User: The target is an HPr family phosphocarrier protein from Lachnospiraceae. Its largely helical site mixes exposed hydrophobic side chains with polar groups and an arginine. How can a nanobody cover the greasy parts while accommodating the rest?

Target sequence: MERFYHKIQSGVGLHARPASMLVQQTQKYDSRISIEYGSKFVNAKSIMSVFSLAAGQGAEICIVIEGNDEKKAAEELKEFCHKNI

Starting nanobody: EVQLVESGGGLVQAGGSLRLSCAASGSTFNIYVMGWYRQAPGKQRVVVASIFNGDSTLYSNSVKGRFTISRDNAKNTVYLQMNSLKPEDTAVYYCWLLTKDLDEYWGQGTQVTVSS

Here is the predicted structure of the unmutated complex.
Amino acid sequence: MERFYHKIQSGVGLHARPASMLVQQTQKYDSRISIEYGSKFVNAKSIMSVFSLAAGQGAEICIVIEGNDEKKAAEELKEFCHKNI
Amino acid sequence: EVQLVESGGGLVQAGGSLRLSCAASGSTFNIYVMGWYRQAPGKQRVVVASIFNGDSTLYSNSVKGRFTISRDNAKNTVYLQMNSLKPEDTAVYYCWLLTKDLDEYWGQGTQVTVSS
């Protein structure tokens, strides 16, 4: 299991195109990928679930990755979030 | 290319109702999500409501129970019924559309003003 934190930079928060780009990125991996924010824990491969987090600008989220490609997914998702979210 | 045209904004007294409409035209065969965002003066644009391809909906907590998003798929039109309006609902309301290819489109915005 891999975990990392990310602070949302997008002005709209984890909504609109930024959230959708993250969902598309997570779908590239076989691992189960989840986002934890506050008491919520949602499937990162589902756009509706990600929108339901209501994570705004400045929110700190935790990406949780579990599966055979979890180390590759974590490394690539860290870079993706830093650059795009 | 997609164009979004909003209508239905205006001035209304607190407790009143308005219905916003947003018609999508152009290459609309690949719509994934439609929704409404709003921006009050000096604040960031925030989500109000979203409607997904299977008619599932999400609402921000501030409007849940008062606002209803709906869609006419034949017309590629999304609606926002706004009831029990409060002065805090005053904002420019933007229609938003995302395609399955992640192409994002915004409307020009329509002003909603709620007087006390």
């Amino acid at each position: 299991m891999e975990r990392f934190y990310h602070k949302i930079q997008s002005g709209v928060g984890l909504h609109a195109r930024p959230a959708s780009m993250l969902v598309q990125q997570t779908q590239k991996y076989d691992s189960r990928i989840s986002i934890e924010y506050g008491s919520k824990f949602v499937n990162a491969k589902s756009i509706m679930s990600v929108f339901s987090l209501a994570a705004g600008q400045g929110a700190e989220i935790c990406i949780v990755i579990e599966g055979n490609d979890e180390k590759k997914a974590a490394e690539e998702l860290k870079e993706f979030c830093h650059k795009n979210i | 290319e997609v164009q979004l045209v909003e209508s239905g904004g205006g001035l209304v007294q607190a407790g009143g109702s308005l219905r916003l409409s947003c018609a999508a035209s152009g290459s609309t065969f690949n719509i994934y999500v439609m929704g409404w965002y709003r921006q009050a003066p000096g604040k960031q644009r925030v989500v109000v409501a979203s409607i997904f391809n299977g008619d599932s909906t999400l609402y921000s907590n501030s409007v849940k129970g008062r606002f209803t998003i709906s869609r006419d798929n034949a017309k590629n039109t999304v609606y926002l019924q706004m009831n029990s309006l409060k002065p805090e609902d005053t904002a420019v309301y933007y229609c938003w559309l995302l395609t399955k290819d992640l192409d994002e489109y915004w409307g020009q915005g329509t002003q909603v003003t709620v007087s006390s």

Reply: All structures and outcomes here are computed, not measured. Numbering runs sequentially along each chain, without an antibody scheme.

Initially, binder Y32 in CDR1 and F52, S56 and L58 in CDR2 cover the target's hydrophobic patch of I47, M48 and F51. In CDR3, W96, L98, L102 and E104 reach target A16, R17, S20, Q24 and F51. Framework residues meet the target's loops. Each mutant is made from the baseline, the best design so far.

User: Would you expect S56->Q in CDR2 to destabilise the complex?

Reply: No, stability likely stays about the same. Glutamine rests against target M48 as serine does, and binder Y37 picks up target H15 without evident benefit. The baseline is unchanged.

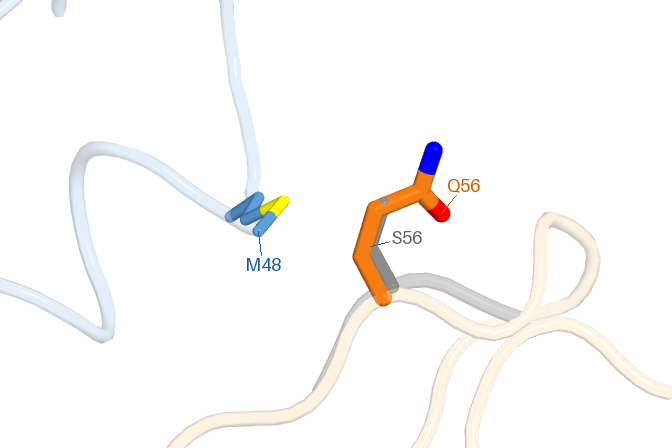
S56->Q beside target M48, with the old side chain gray, the new one orange and target residues blue. Throughout, dashed lines are the polar contacts of just the one model drawn; a bond that most other predictions lack is treated as absent in the text.

User: Is the CDR3 mutant L98->V a stronger or weaker binder than the baseline?

Reply: A far weaker one, by prediction. Leucine touches target S20, whereas the valine mutant cannot be placed reliably. The shorter, beta-branched side chain may lack the reach.

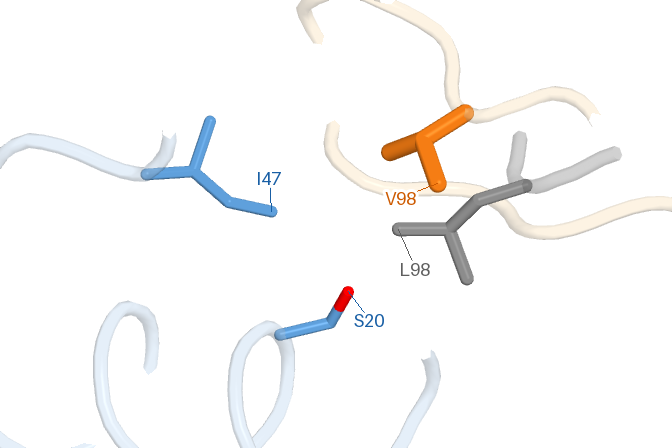
L98->V with target S20 and I47.

User: Does combining S56->Q with L102->F in CDR3 damage the interface?

Reply: No, it likely benefits binding greatly, and both substitutions enter the baseline. Binder Q56 stays on target M48, while F102 keeps leucine's contacts with target S20 and Q24 and adds V23 and Q27. Since S56->Q alone changes little, the ring spreading along this helix probably supplies the gain.

Elsewhere, binder Y37 gains target V12 and H15, and binder S50 gains F51. Binder L58 leaves M48, and E104 loses its hydrogen bond to the target's R17 backbone.

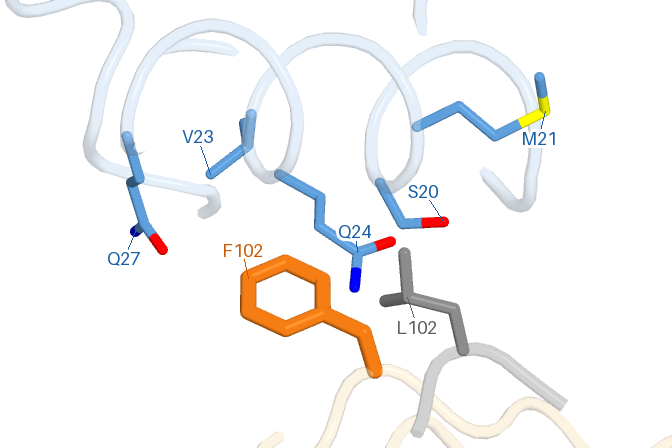
L102->F with target S20, V23, Q24 and Q27.

User: Does L58->I in CDR2 leave less affinity than the baseline has?

Reply: No, predicted affinity is about the same. Isoleucine keeps leucine's contacts with target F51 and S52 and adds M48, apparently to no advantage. Leucine stays.

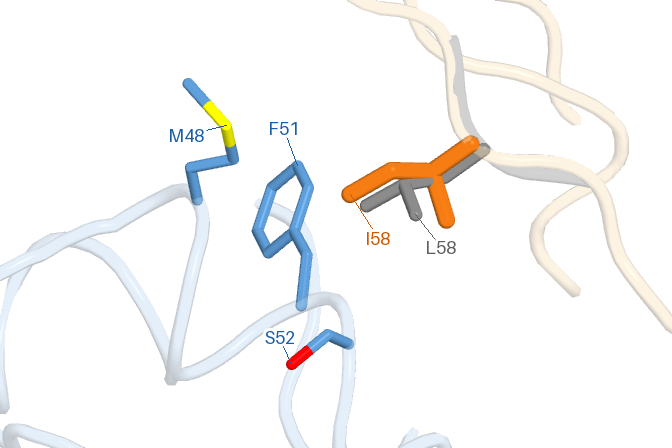
L58->I with target M48, F51 and S52.

User: Were the binder to carry F52->S in CDR2, how would it fare?

Reply: Likely better, and this becomes the baseline. Phenylalanine touches target I47, M48 and F51, and serine only M48, but binder S50 and L58 now reach M48 too. Removing the ring may let the neighbouring residues settle closer.

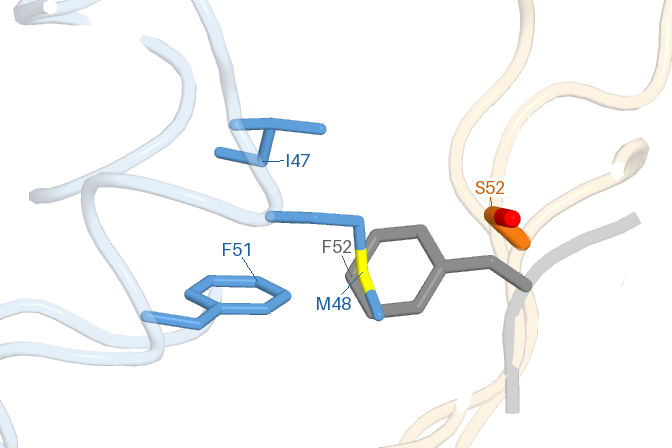
Binder F52->S with target I47, M48 and F51.

User: In the model, does L58->V tighten or loosen the complex?

Reply: Neither; the modelled complex is about as stable, so leucine remains. Both side chains touch target M48, F51 and S52, suggesting that several branched hydrophobic residues can serve here.

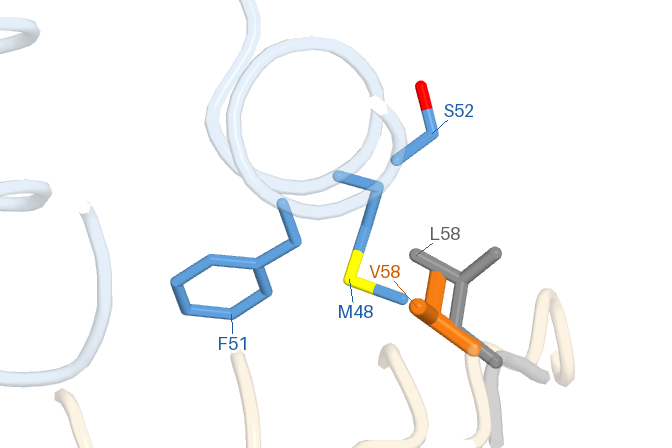
L58->V with target M48, F51 and S52.

User: Would you expect V33->N in CDR1, together with F102->I, to destabilise the complex?

Reply: Yes, it is likely much less stable. In the baseline, binder V33 touches target M48, and F102 lies along the helix from S20 to Q27. The mutant has no dependable bound arrangement. Added polarity beside methionine, loss of the ring, or both could be responsible.

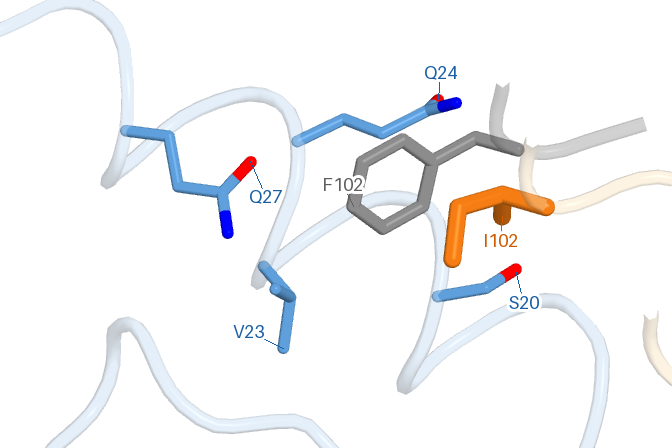
F102->I with target S20, V23, Q24 and Q27.

User: Which better describes the binder's S52->W mutant, stronger or weaker?

Reply: Much weaker, in the prediction. Serine sits against target M48, while tryptophan yields no convincing placement. Given that serine also outperforms phenylalanine, space here seems limited.

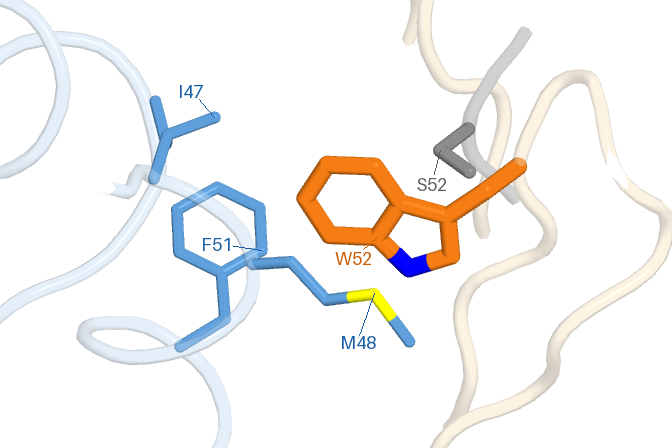
Binder S52->W with target I47, M48 and F51.

User: Can you tell me whether F102->D damages the interface?

Reply: Yes, binding likely suffers badly. Aspartate hydrogen-bonds to target S20 and still touches Q24, but gives up V23 and Q27. Binder W106 also loses target A16. One hydrogen bond apparently cannot repay the lost ring surface and the cost of partly burying a charge.

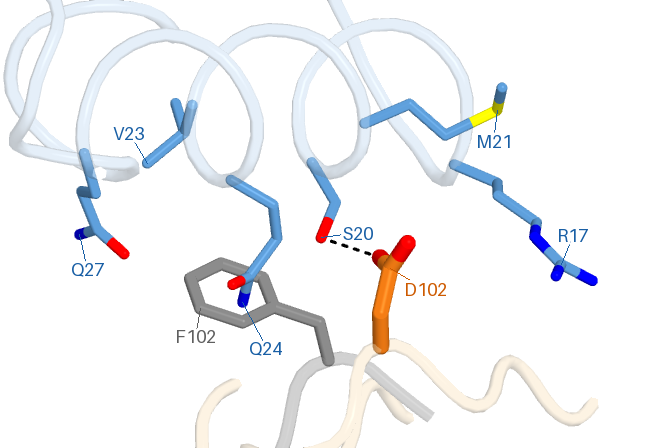
F102->D with target S20, V23, Q24 and Q27.

User: Does the mutant with V33->M and L58->A retain less affinity?

Reply: Yes, it is predicted to retain far less. Binder V33 and L58 both touch target M48 in the baseline, with L58 also on F51 and S52. No trustworthy complex emerges for the mutant. Methionine might crowd the patch and alanine leave a gap, but their effects cannot be separated.

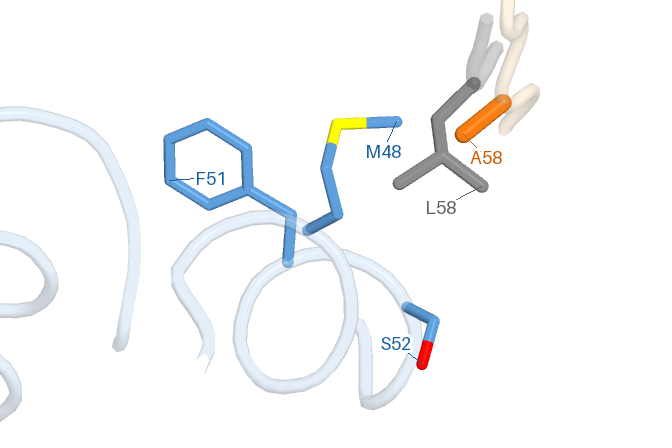
L58->A with target M48, F51 and S52.

User: With E104->K in CDR3, how would the binder fare?

Reply: Likely far worse than the baseline. Glutamate lies against target R17, and with lysine the binding geometry becomes uncertain. Repulsion between two positive side chains is a plausible cause.

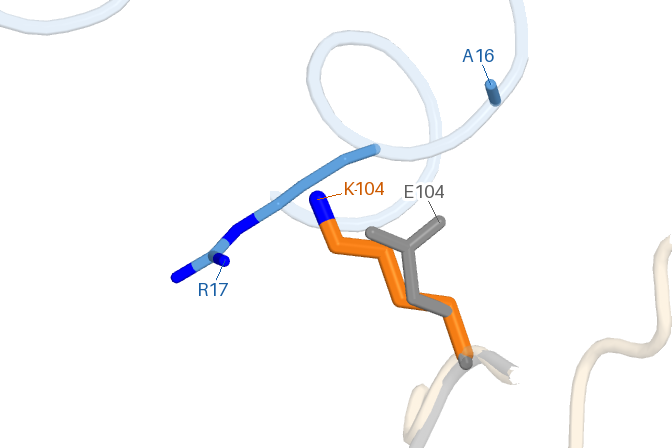
E104->K laid onto the earlier design's pose, with target A16 and R17.

User: Do Q56->F and F102->N together tighten or loosen the modelled complex?

Reply: They loosen it greatly in the model, and the binder sits differently. Binder residue 56 moves from target M48 to E36, S39 and F41. Residue 102 leaves its helix for target F4 and Y5, hydrogen-bonding to the Y5 backbone. Losing the ring at 102 may remove an anchor, though either substitution could contribute.

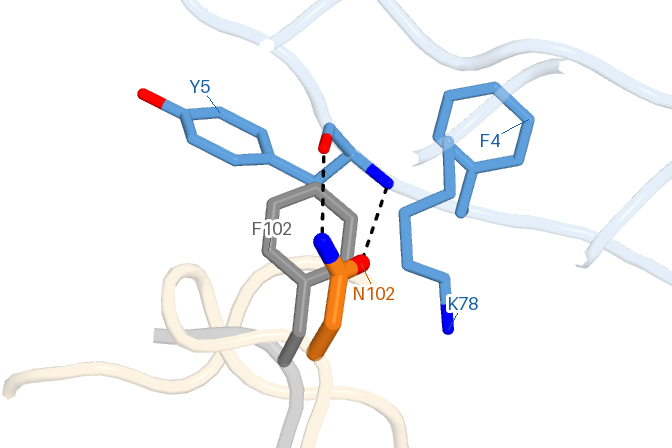
F102->N with the old binder laid onto the new pose, beside target F4, Y5 and K78.

User: Would you expect E104->D to destabilise the complex?

Reply: No, the complex is likely stabilised, and aspartate joins the baseline. Both acids touch target R17, but aspartate also forms a salt bridge with it. The shorter side chain probably positions the same negative charge more favourably.

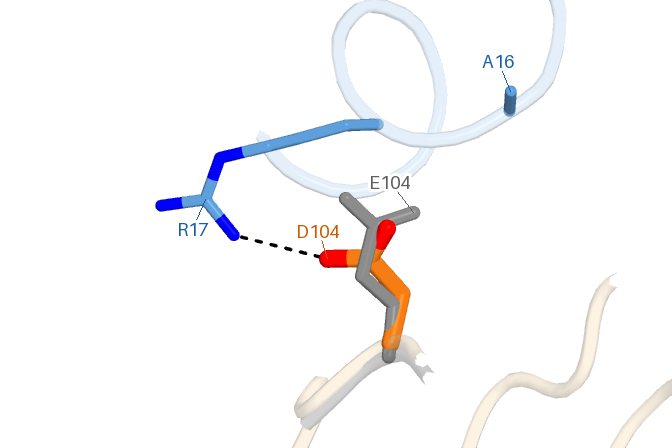
E104->D with target A16 and R17.

User: Does W96->R in CDR3 make a stronger binder or a weaker one?

Reply: A far weaker one is predicted. Tryptophan spans target A16 and F51, while the arginine mutant finds no reliable fit. A flexible, charged side chain is presumably a poor replacement for a broad ring between nonpolar residues.

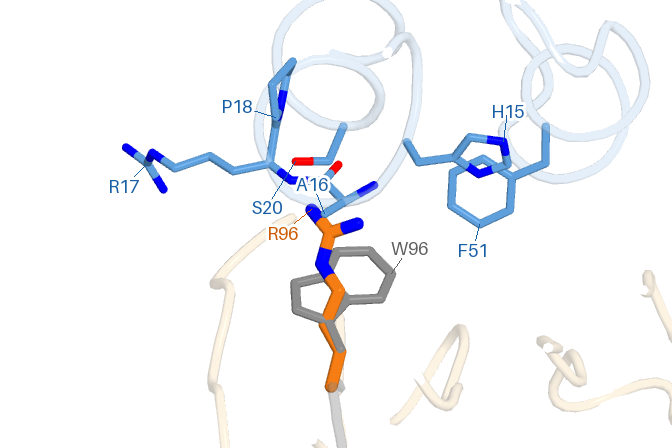
W96->R laid onto the earlier design's pose, with target H15, A16, R17 and F51.

User: Does V33->A harm the interface?

Reply: Yes, binding likely suffers greatly. Valine touches target M48, but alanine makes no lasting contact. Binder Y37 also loses target V12, although L98 gains target I47. Valine seems to fill a space that a single methyl group cannot.

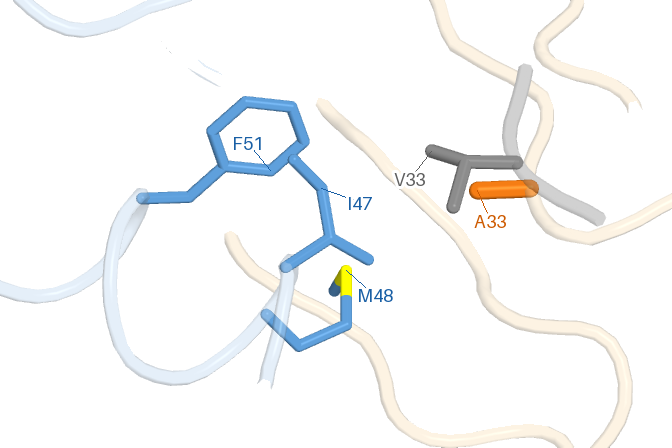
V33->A with target I47, M48 and F51.

User: Does the CDR1 mutant Y32->R retain less affinity?

Reply: No, its expected affinity is similar, and tyrosine stays. Arginine also leans on target I47, perhaps through its hydrocarbon stem. Binder L98 gains I47 while V33 loses M48, changes that may offset each other.

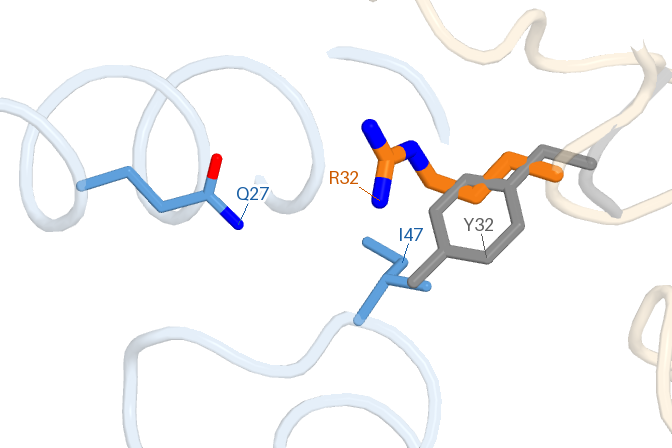
Y32->R with target Q27 and I47.

User: Were the binder to carry Y32->N and L58->A, how would it compare?

Reply: Likely worse than the baseline. Asparagine only grazes target I47, where tyrosine rests. Alanine scarcely reaches target M48 and F51 and loses leucine's contact with target S52. Thinner coverage of the patch probably explains the decline, though neither substitution is isolated.

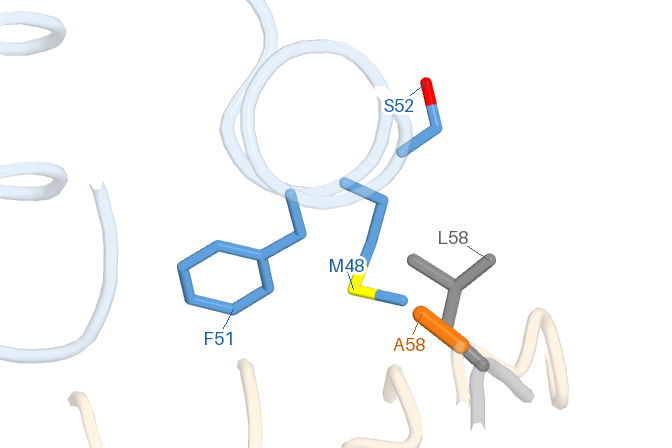
L58->A with target M48, F51 and S52.

User: Which design is best overall?

Reply: The one carrying F52->S, S56->Q, L102->F and E104->D. It is predicted to bind far better than the start, with a confidently modelled interface.

Final sequence: EVQLVESGGGLVQAGGSLRLSCAASGSTFNIYVMGWYRQAPGKQRVVVASISNGDQTLYSNSVKGRFTISRDNAKNTVYLQMNSLKPEDTAVYYCWLLTKDFDDYWGQGTQVTVSS

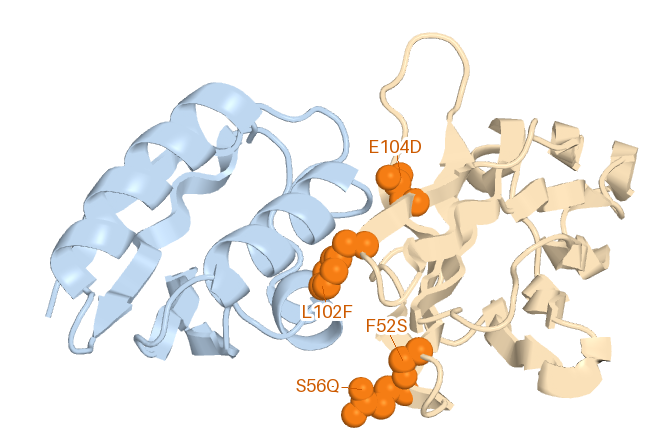
The final complex, with the target pale blue, the binder pale orange and side chains that differ from the start as orange spheres.

User: What does this target want from a binder?

Reply: In CDR3, the predictions favour phenylalanine at 102 along the target's S20 to Q27 helix, aspartate at 104 beside target R17, tryptophan at 96 across target A16 and F51, and leucine at 98. Around target M48, they favour valine at binder position 33, a small residue such as serine at 52, and leucine, isoleucine or valine at 58. Position 56 accepts serine or glutamine, and 32 tyrosine or arginine. Framework Y37 hydrogen-bonds to the target's A16 backbone, though no substitution tests its importance.

The predictions argue against large rings at binder position 52, positive charge at 96 or 104, aspartate at 102, and shorter side chains at 33 or 98.